# Reading the interface between a minibinder and a bacterial DUF1902 protein

The target, a bacterial DUF1902 domain-containing protein: MKRTFFVRAVWDAEAKIFYSESDIEGLHIEASSVDAFEEVMFDAAIDLIVANHMSAADLADTPMRELIPAILWERPVGAPAAA

The starting design, a 71-residue minibinder: RPGWRRRLTAEHFAKLVGLIRELARRGKAEQARFLYALFQRARRMIAGDPALRREIAGETREAEAIHRALQ

Predicted starting complex, target first:
Amino acid sequence: MKRTFFVRAVWDAEAKIFYSESDIEGLHIEASSVDAFEEVMFDAAIDLIVANHMSAADLADTPMRELIPAILWERPVGAPAAA
Amino acid sequence: RPGWRRRLTAEHFAKLVGLIRELARRGKAEQARFLYALFQRARRMIAGDPALRREIAGETREAEAIHRALQ
């Protein structure tokens, strides 16, 4: 079975920060730039997917190369001058 | 400061050790070693939280013992 998760950075113009929207349980990111957001997202997402979305049976029955979850991440256009 | 707002919990580490234990029991050494690497990476992320590191000392000891047995 294909395991695909999404992560999107949403610009909050009032707070001037990107916040996360995702189907990964427990993933809550706020960052001031897309690059900072992306770095934290890749660091945290794998741990959260394994802990919150996979069972021992899933991990045991899946070839190693299929254990790396697919994260659908589309970098937003930067927001400094774009409104 | 760079903004990861999620804090790891003792429950997170307990879940990882449980998975490592079961994978080792099923003879899935490569998967167990992969999760052990994730466990240790997560443990480094809490280096600044000595109370939490102390709270998960049992889980850490078990994960290390399983890893040694898989070598």
């Amino acid at each position: 079975m294909k395991r695909t998760f999404f992560v999107r950075a949403v610009w909050d113009a009032e707070a001037k920060i990107f916040y996360s929207e995702s189907d990964i349980e427990g993933l809550h990111i706020e960052a001031s730039s897309v690059d900072a957001f992306e770095e934290v997202m890749f660091d945290a997402a794998i741990d959260l997917i394994v802990a919150n979305h996979m069972s021992a049976a899933d991990l045991a029955d899946t070839p190693m190369r299929e254990l790396i979850p697919a994260i659908l991440w589309e970098r937003p256009v930067g927001a400094p001058a774009a409104a | 400061r760079p903004g990861w707002r999620r804090r790891l919990t003792a429950e997170h580490f307990a879940k990882l050790v449980g998975l490592i234990r079961e994978l080792a029991r099923r003879g899935k050494a490569e998967q167990a070693r992969f999760l052990y690497a994730l466990f240790q990476r997560a443990r480094r992320m809490i280096a600044g939280d000595p109370a939490l590191r102390r709270e998960i000392a049992g889980e850490t000891r078990e994960a290390e013992a399983i890893h040694r047995a898989l070598q």

The site combined a target strand around E30, a helical surface carrying acidic D43 and D47, and a largely nonpolar patch including V50, L59, A60 and M64. The binder met it with a short strand and two helices. All structures were modeled, and every verdict on binding is a prediction drawn from those models, not a measurement.

Each design was made from the best one so far, called the parent, and compared with it. Substituted positions always belong to the binder.

## The two helices and the neighboring strand

The first design combined G to Q at position 3 with H to K at position 12 and was predicted to bind more weakly. Binder G3 had grazed target E30 and A31, while binder H12 had rested on target D47. Lysine might seem a natural partner for aspartate, but the variant could not be placed reliably, so no such pairing could be established.

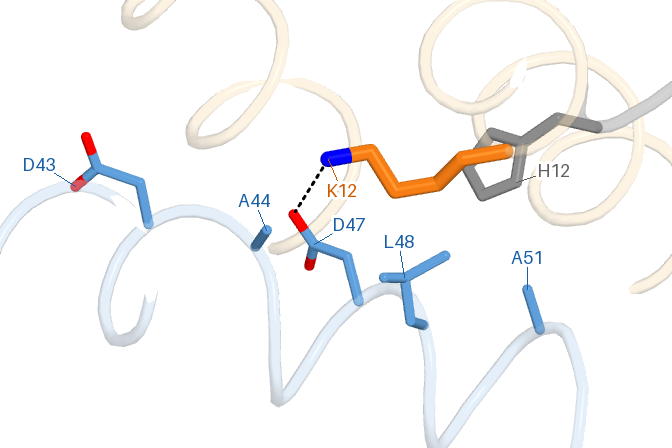
H to K at position 12 near target D47 and L48, with the old side chain gray, the new one orange and target residues blue. Dashes in these pictures mark polar contacts in a single prediction; the text follows the consensus of the predictions, so the two can differ.

Changing L to W at position 35 and A to R at position 42 was computed to be strongly unfavorable. In the parent, position 35 lay against target V50 and L59, and position 42 just reached target D47. Both replacements added considerable bulk, making crowding plausible, though no dependable model showed it.

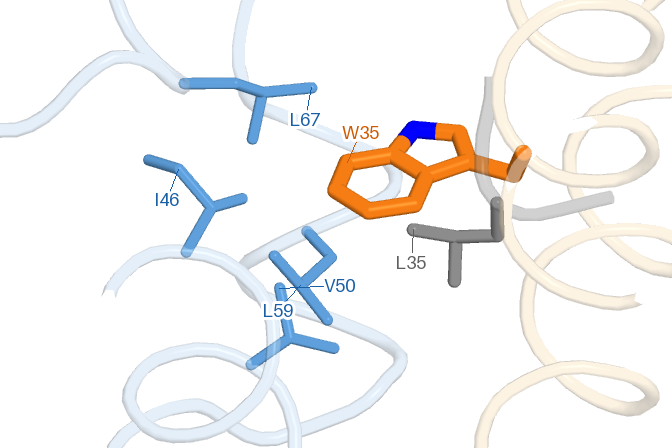
L to W at position 35, with target I46, V50, L59 and L67.

Q to F at position 31, together with L to V at position 35, was predicted to weaken binding. Binder Q31 had only skimmed target L59, A60, T62 and M64. Phenylalanine removed its polar tip, and valine shortened a side chain that had reached target V50. With the new arrangement uncertain, neither could be singled out.

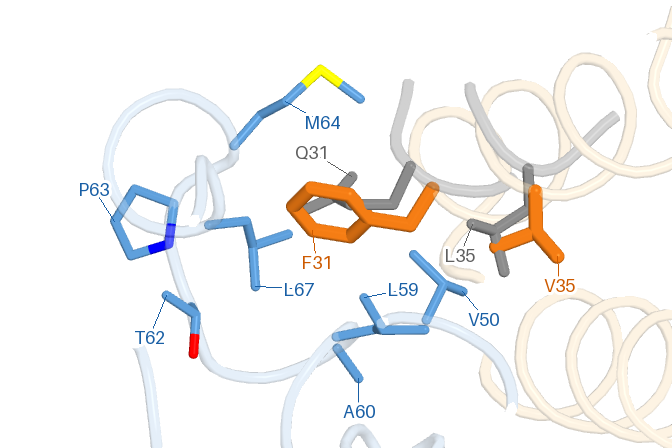
Q to F at position 31 and L to V at position 35, near target V50, L59 and M64.

A design carrying E to V at position 22 and L to Y at position 23 was predicted to bind much more weakly. The original pair had covered target A56, L59 and A60. The new contacts were unresolved, but valine is a poorer helix former than glutamate, and tyrosine may have been too large for leucine's place.

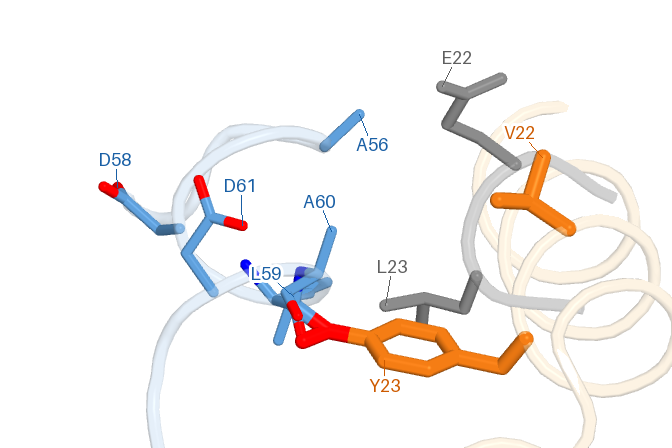
L to Y at position 23 and E to V at position 22, beside target A56, L59 and A60.

Pairing K to M at position 15 with F to A at position 34 was computed to be highly unfavorable. Binder K15 had lain along target A51 and hydrogen-bonded to target N52, while binder F34 had met target M64. Methionine cannot donate that bond and alanine lacks the ring, so either loss could have mattered. No trustworthy complex emerged.

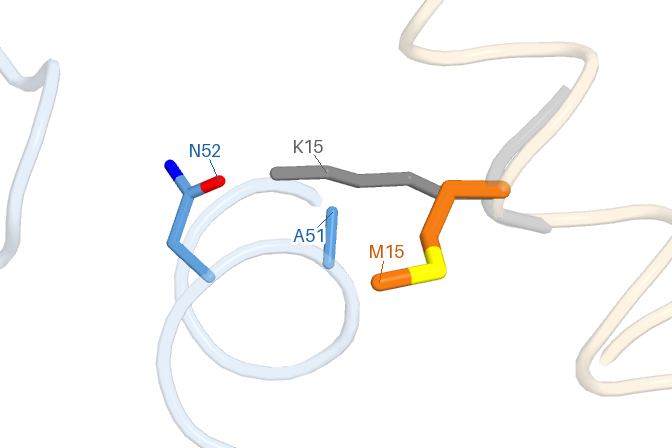
K to M at position 15, overlaid on the parent's pose, with target A51 and N52.

With L to F at position 23 and Q to F at position 31, binding was predicted to weaken sharply. Both parent residues had bordered target L59 and A60. Two rigid rings may have competed for room there, although the model was too uncertain to confirm this.

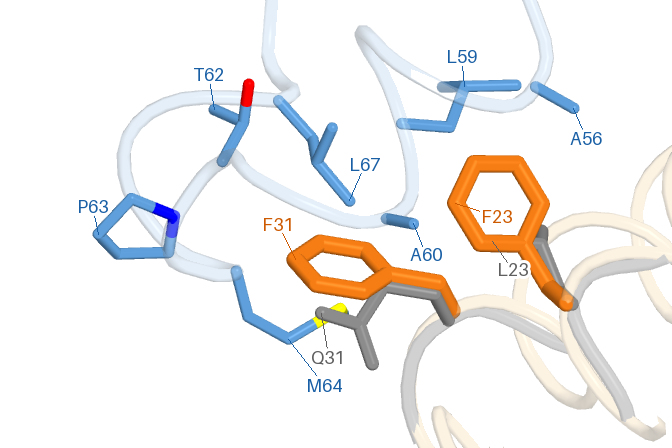
Q to F at position 31 and L to F at position 23, overlaid on the parent's pose near target L59, A60 and M64.

The next design, Q to H at position 31 plus L to P at position 38, was predicted to bind more weakly. Binder L38 had nestled against target I46 and V50. Proline lacks the backbone hydrogen that a helix uses for bonding, so it may have distorted the second helix. Where either new residue sat remained unclear.

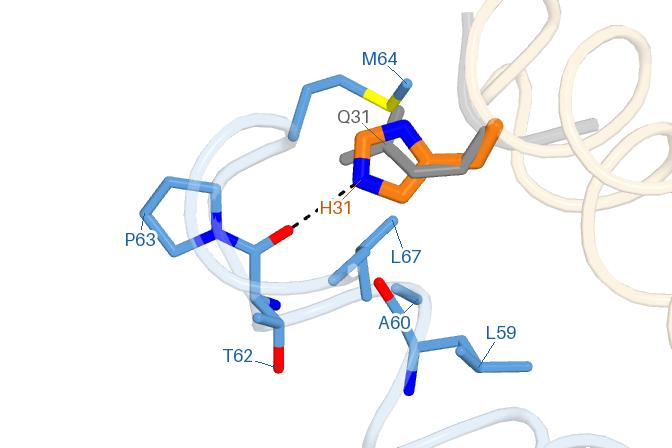
Q to H at position 31, with target L59, A60, T62 and M64.

Substituting E to H at position 22 and E to R at position 30 was computed to be very unfavorable. These binder glutamates had touched target A56 and M64, respectively, without forming salt bridges to the target. The variant had no well-defined placement, and the old contacts did not explain so large a penalty.

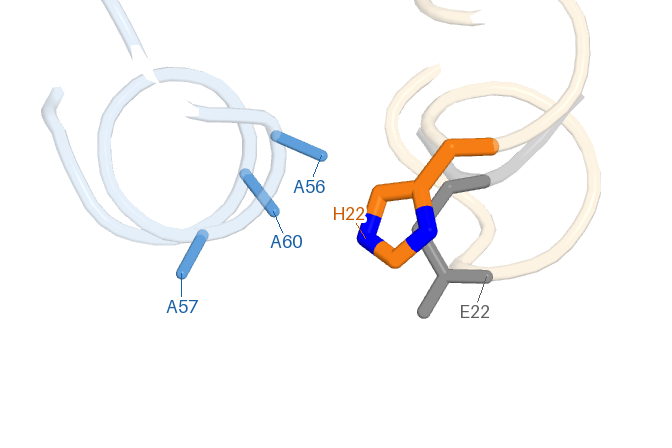
E to H at position 22, beside target A56, A57 and A60.

E to V at position 30 with L to N at position 38 was predicted to weaken binding. The parent had used position 30 against target M64 and position 38 against target I46 and V50. A polar amide probably suited that latter, oily surface less well than leucine, though the new contacts could not be read.

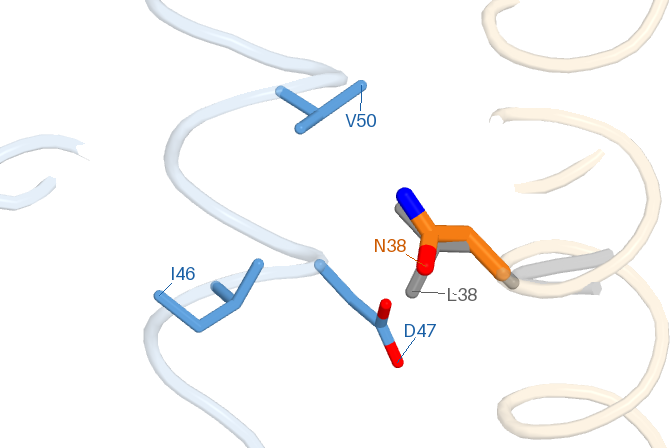
L to N at position 38, with target I46, D47 and V50.

Weaker binding was predicted for W to M at position 4 combined with L to A at position 38. Binder W4, on the strand, had leaned on target V40. Both substitutions shrank nonpolar side chains and perhaps reduced burial, but no reliable geometry was obtained. The starting design remained the parent.

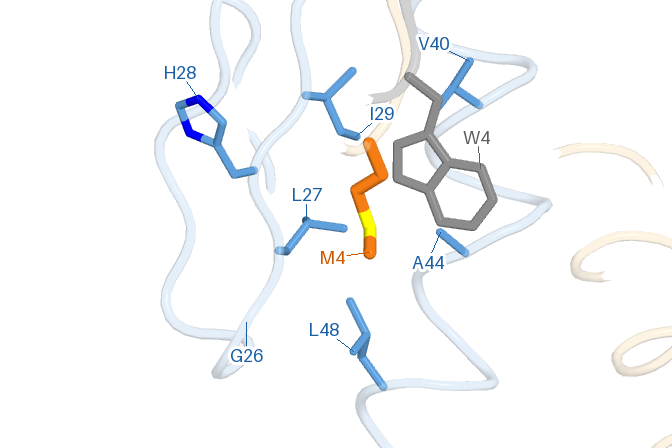
W to M at position 4, with target I29, V40, A44 and L48.

## The target backbone near T62 and the nonpolar patch

R to T at position 7 and Q to K at position 31 were together predicted to strengthen binding greatly. Binder R7 had made no steady contact, whereas threonine touched target L27 and L48 and hydrogen-bonded to the backbone of target H28. Where glutamine had made only glancing contact, binder K31 hydrogen-bonded to the backbone of target L59, A60 and T62 and lay across target M64 and L67.

Lysine plausibly suited this spot because its charged tip can bond to carbonyls exposed where a helix ends, while its carbon chain covers nonpolar neighbors. Elsewhere, binder R6 gained contact with target H28, and binder H12 hydrogen-bonded to target D47. The credit could not be divided, and both substitutions entered the new parent.

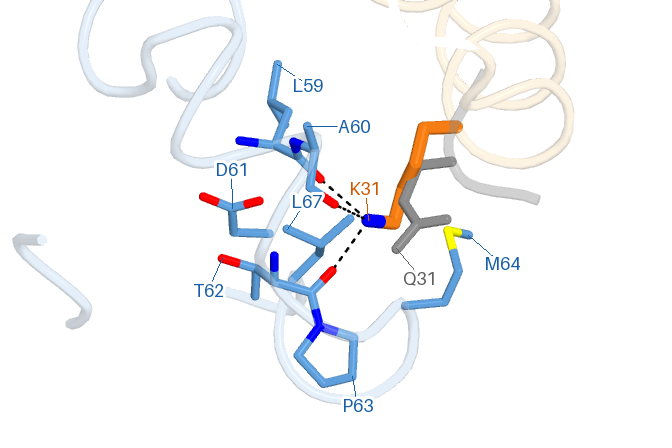
Q to K at position 31, with target L59, A60, T62, M64 and L67.

Against this parent, K to N at position 31 with A to H at position 42 was computed to be strongly unfavorable. Asparagine was probably too short to reproduce lysine's backbone bonds, and histidine added bulk beside target D47. Both explanations were tentative, since the variant found no convincing placement.

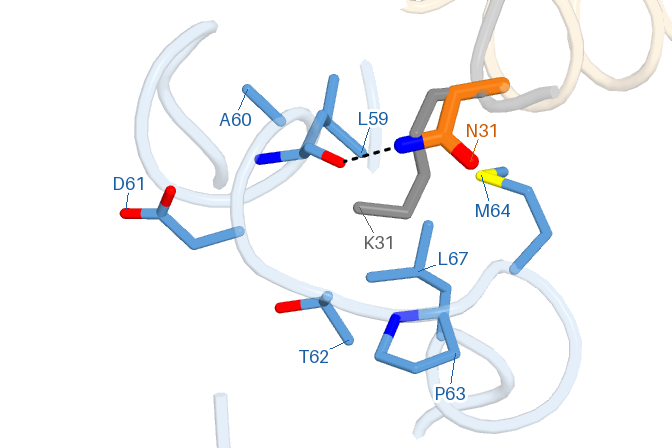
K to N at position 31, near target L59, A60 and T62.

A design with L to Y at position 23 and L to N at position 38 was predicted to bind far more weakly. It gave up one leucine on target L59 and A60 and another on target I46 and V50. Its own contacts were uncertain, but both substitutions had appeared in earlier unfavorable pairs, consistent with a preference for leucine.

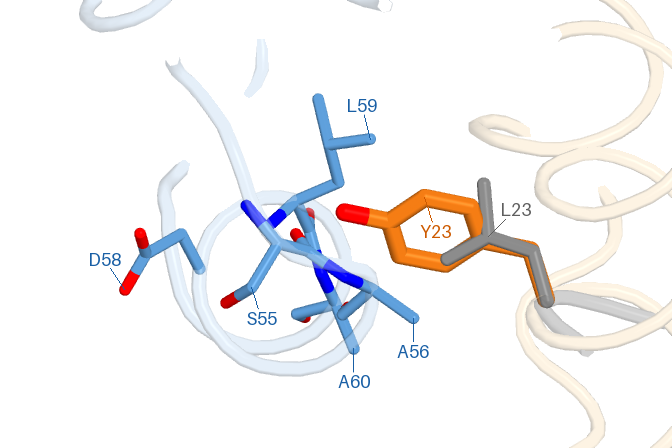
L to Y at position 23, overlaid on the parent's pose, with target A56, L59 and A60.

Combining K to S at position 31 with L to Y at position 38 was predicted to weaken binding severely. Serine probably could not span the distance to the target backbone, and tyrosine may have fitted poorly against target I46 and V50. No firm model distinguished these possibilities.

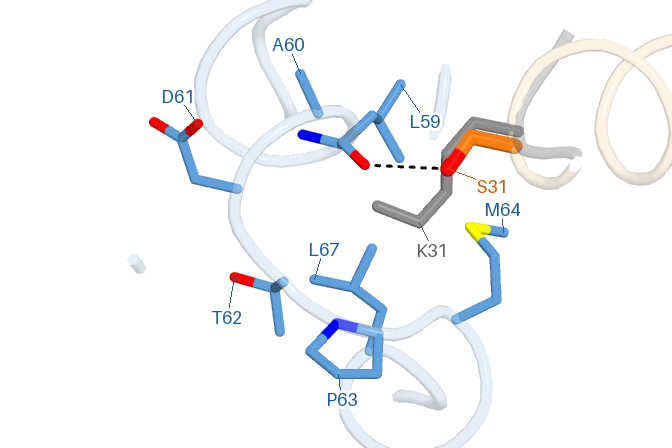
K to S at position 31, near target A60, T62 and M64.

The design bearing F to W at position 34 and L to V at position 35 was predicted to bind more tightly. Phenylalanine had reached only target M64, while the broader tryptophan also covered target V50 and L67. Valine merely brushed target V50 and L59, where leucine had sat firmly on V50. Binder L16 gained contact with target A51, and binder R26 lost contact with target A56.

The same valine had earlier belonged to an unfavorable pair, so its company evidently mattered. Perhaps here it left room for the larger ring next door. Both substitutions were carried forward.

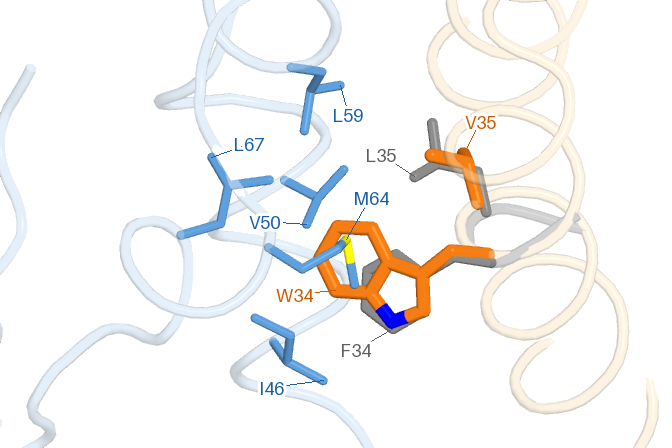
F to W at position 34 and L to V at position 35, with target V50, L59, M64 and L67.

## The helix around D47 and the strand edge

K to Q at position 15 plus F to E at position 39 was computed to be highly unfavorable. The first replaced the lysine bonded to target N52, and the second put a negative charge where phenylalanine had grazed target D47. Repulsion was a reasonable suspect, although the new contacts could not be determined.

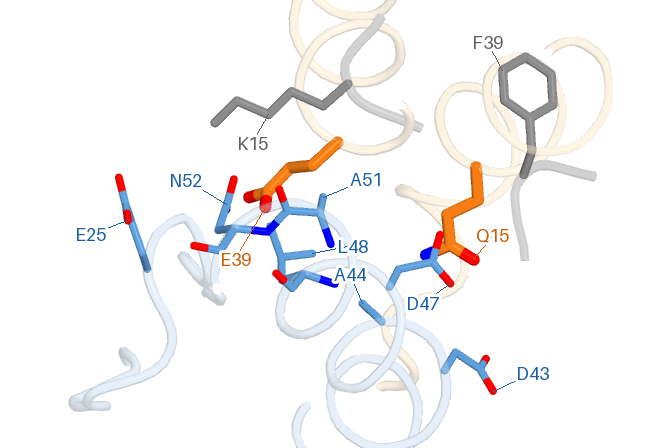
K to Q at position 15 and F to E at position 39, overlaid on the parent's pose near target D47, A51 and N52.

Much weaker binding was predicted for V to Y at position 35 with R to K at position 41. Tyrosine pressed against target V50 and L59, and lysine kept arginine's salt bridge to target D47 and hydrogen bond to the backbone of target D43. Losses appeared elsewhere: binder R6 left target H28, binder H12 lost its hydrogen bond to target D47, and binder K31 left target L67. The bulky ring may have shifted the binder, a reminder to inspect the whole interface.

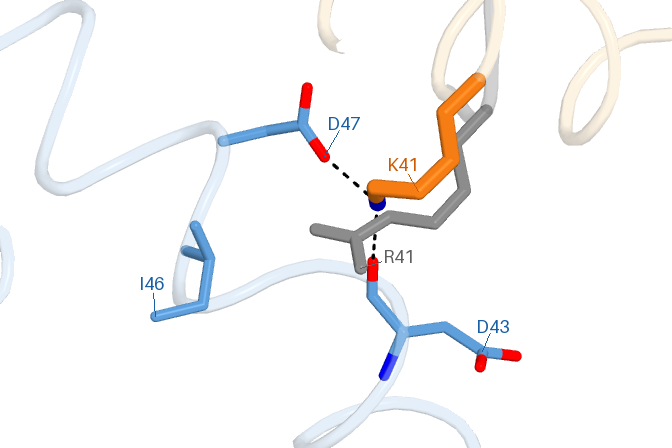
R to K at position 41, with target D43, I46 and D47.

Changing H to F at position 12 and L to Q at position 19 was predicted to weaken binding. Phenylalanine added contact with target A51 but gave up the hydrogen bond to target D47. Leucine had covered target V50, A56 and L59, whereas glutamine stayed against L59 and bonded to the backbone of target V50, M54 and A56. Binder V35 and L38 gained packing, while binder K31 lost its packing on target L59. The new hydrogen bonds may not have repaid the cost of taking an amide out of water.

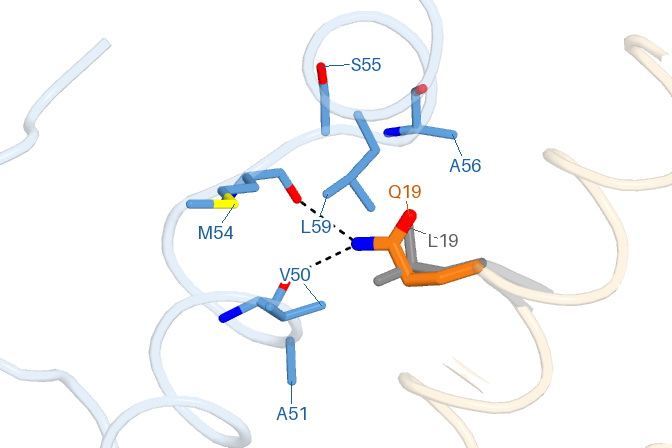
L to Q at position 19, with target V50, M54, A56 and L59.

R to V at position 6 with A to S at position 42 was computed to be favorable. Arginine had touched target H28 and formed a salt bridge with target E30, whereas valine, a good strand former, settled on nonpolar target V40 and A44. Binder S42 hydrogen-bonded to target D47 through both backbone and hydroxyl, where alanine had hardly reached.

The binder strand also appeared to shift. Its G3 gained hydrogen bonds to target S32 and its W4 met target A31, while its T7 side chain lost contact with target L27, H28 and L48. Neither substitution was tested alone, and both were kept.

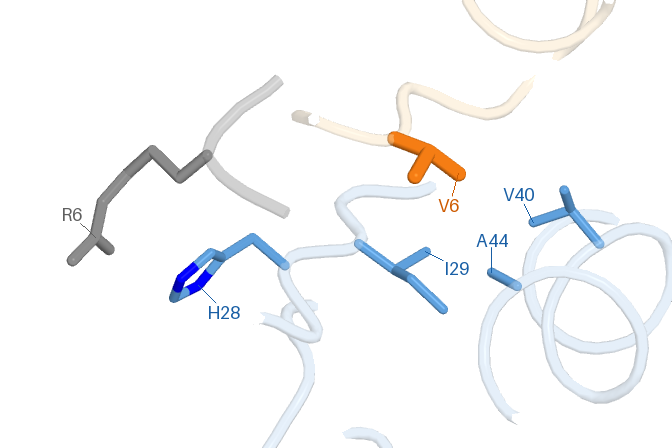
R to V at position 6, with the old binder laid onto the new pose near target H28, I29, V40 and A44.

## The whole interface

This last design was the best overall and was predicted to bind far more tightly than the start. It carried V6, T7, K31, W34, V35 and S42.

Its sequence: RPGWRVTLTAEHFAKLVGLIRELARRGKAEKARWVYALFQRSRRMIAGDPALRREIAGETREAEAIHRALQ

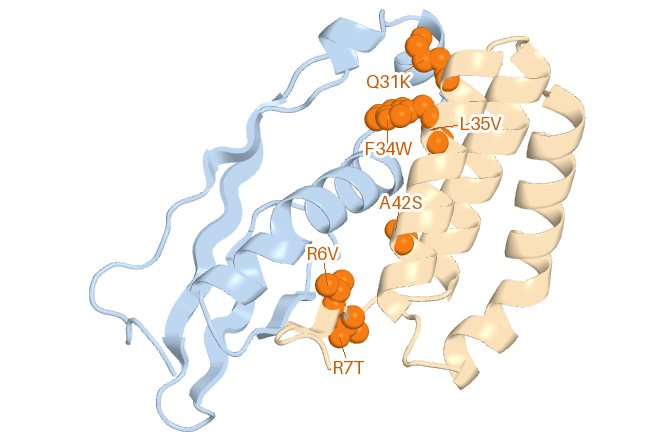
The final complex, with the target pale blue, the binder pale orange and side chains that differ from the start as orange spheres.

The predictions favored a broad nonpolar binder face: leucines at 19, 23 and 38, and tryptophan at 34 beside a compact valine at 35, together covering target I46, V50, L59, M64 and L67. Around it they favored well-placed polar groups, with lysine at 31 reaching the target backbone near T62, lysine at 15 meeting target N52, and histidine at 12, arginine at 41 and serine at 42 gathered around target D47. On the binder strand, they favored nonpolar residues at 4 and 6 facing target V40, with the backbone at 3, 5 and 7 paired to target S32, E30 and H28.

The predictions disfavored designs with aromatic rings at 23, 31 or 35, short side chains at 31, bulk at 42, glutamine at 19, an acid at 39, or any tested replacement at 15, 22, 30 or 38. Because every substitution came with a partner, these preferences rested on patterns across pairs and remained inferences for any single position.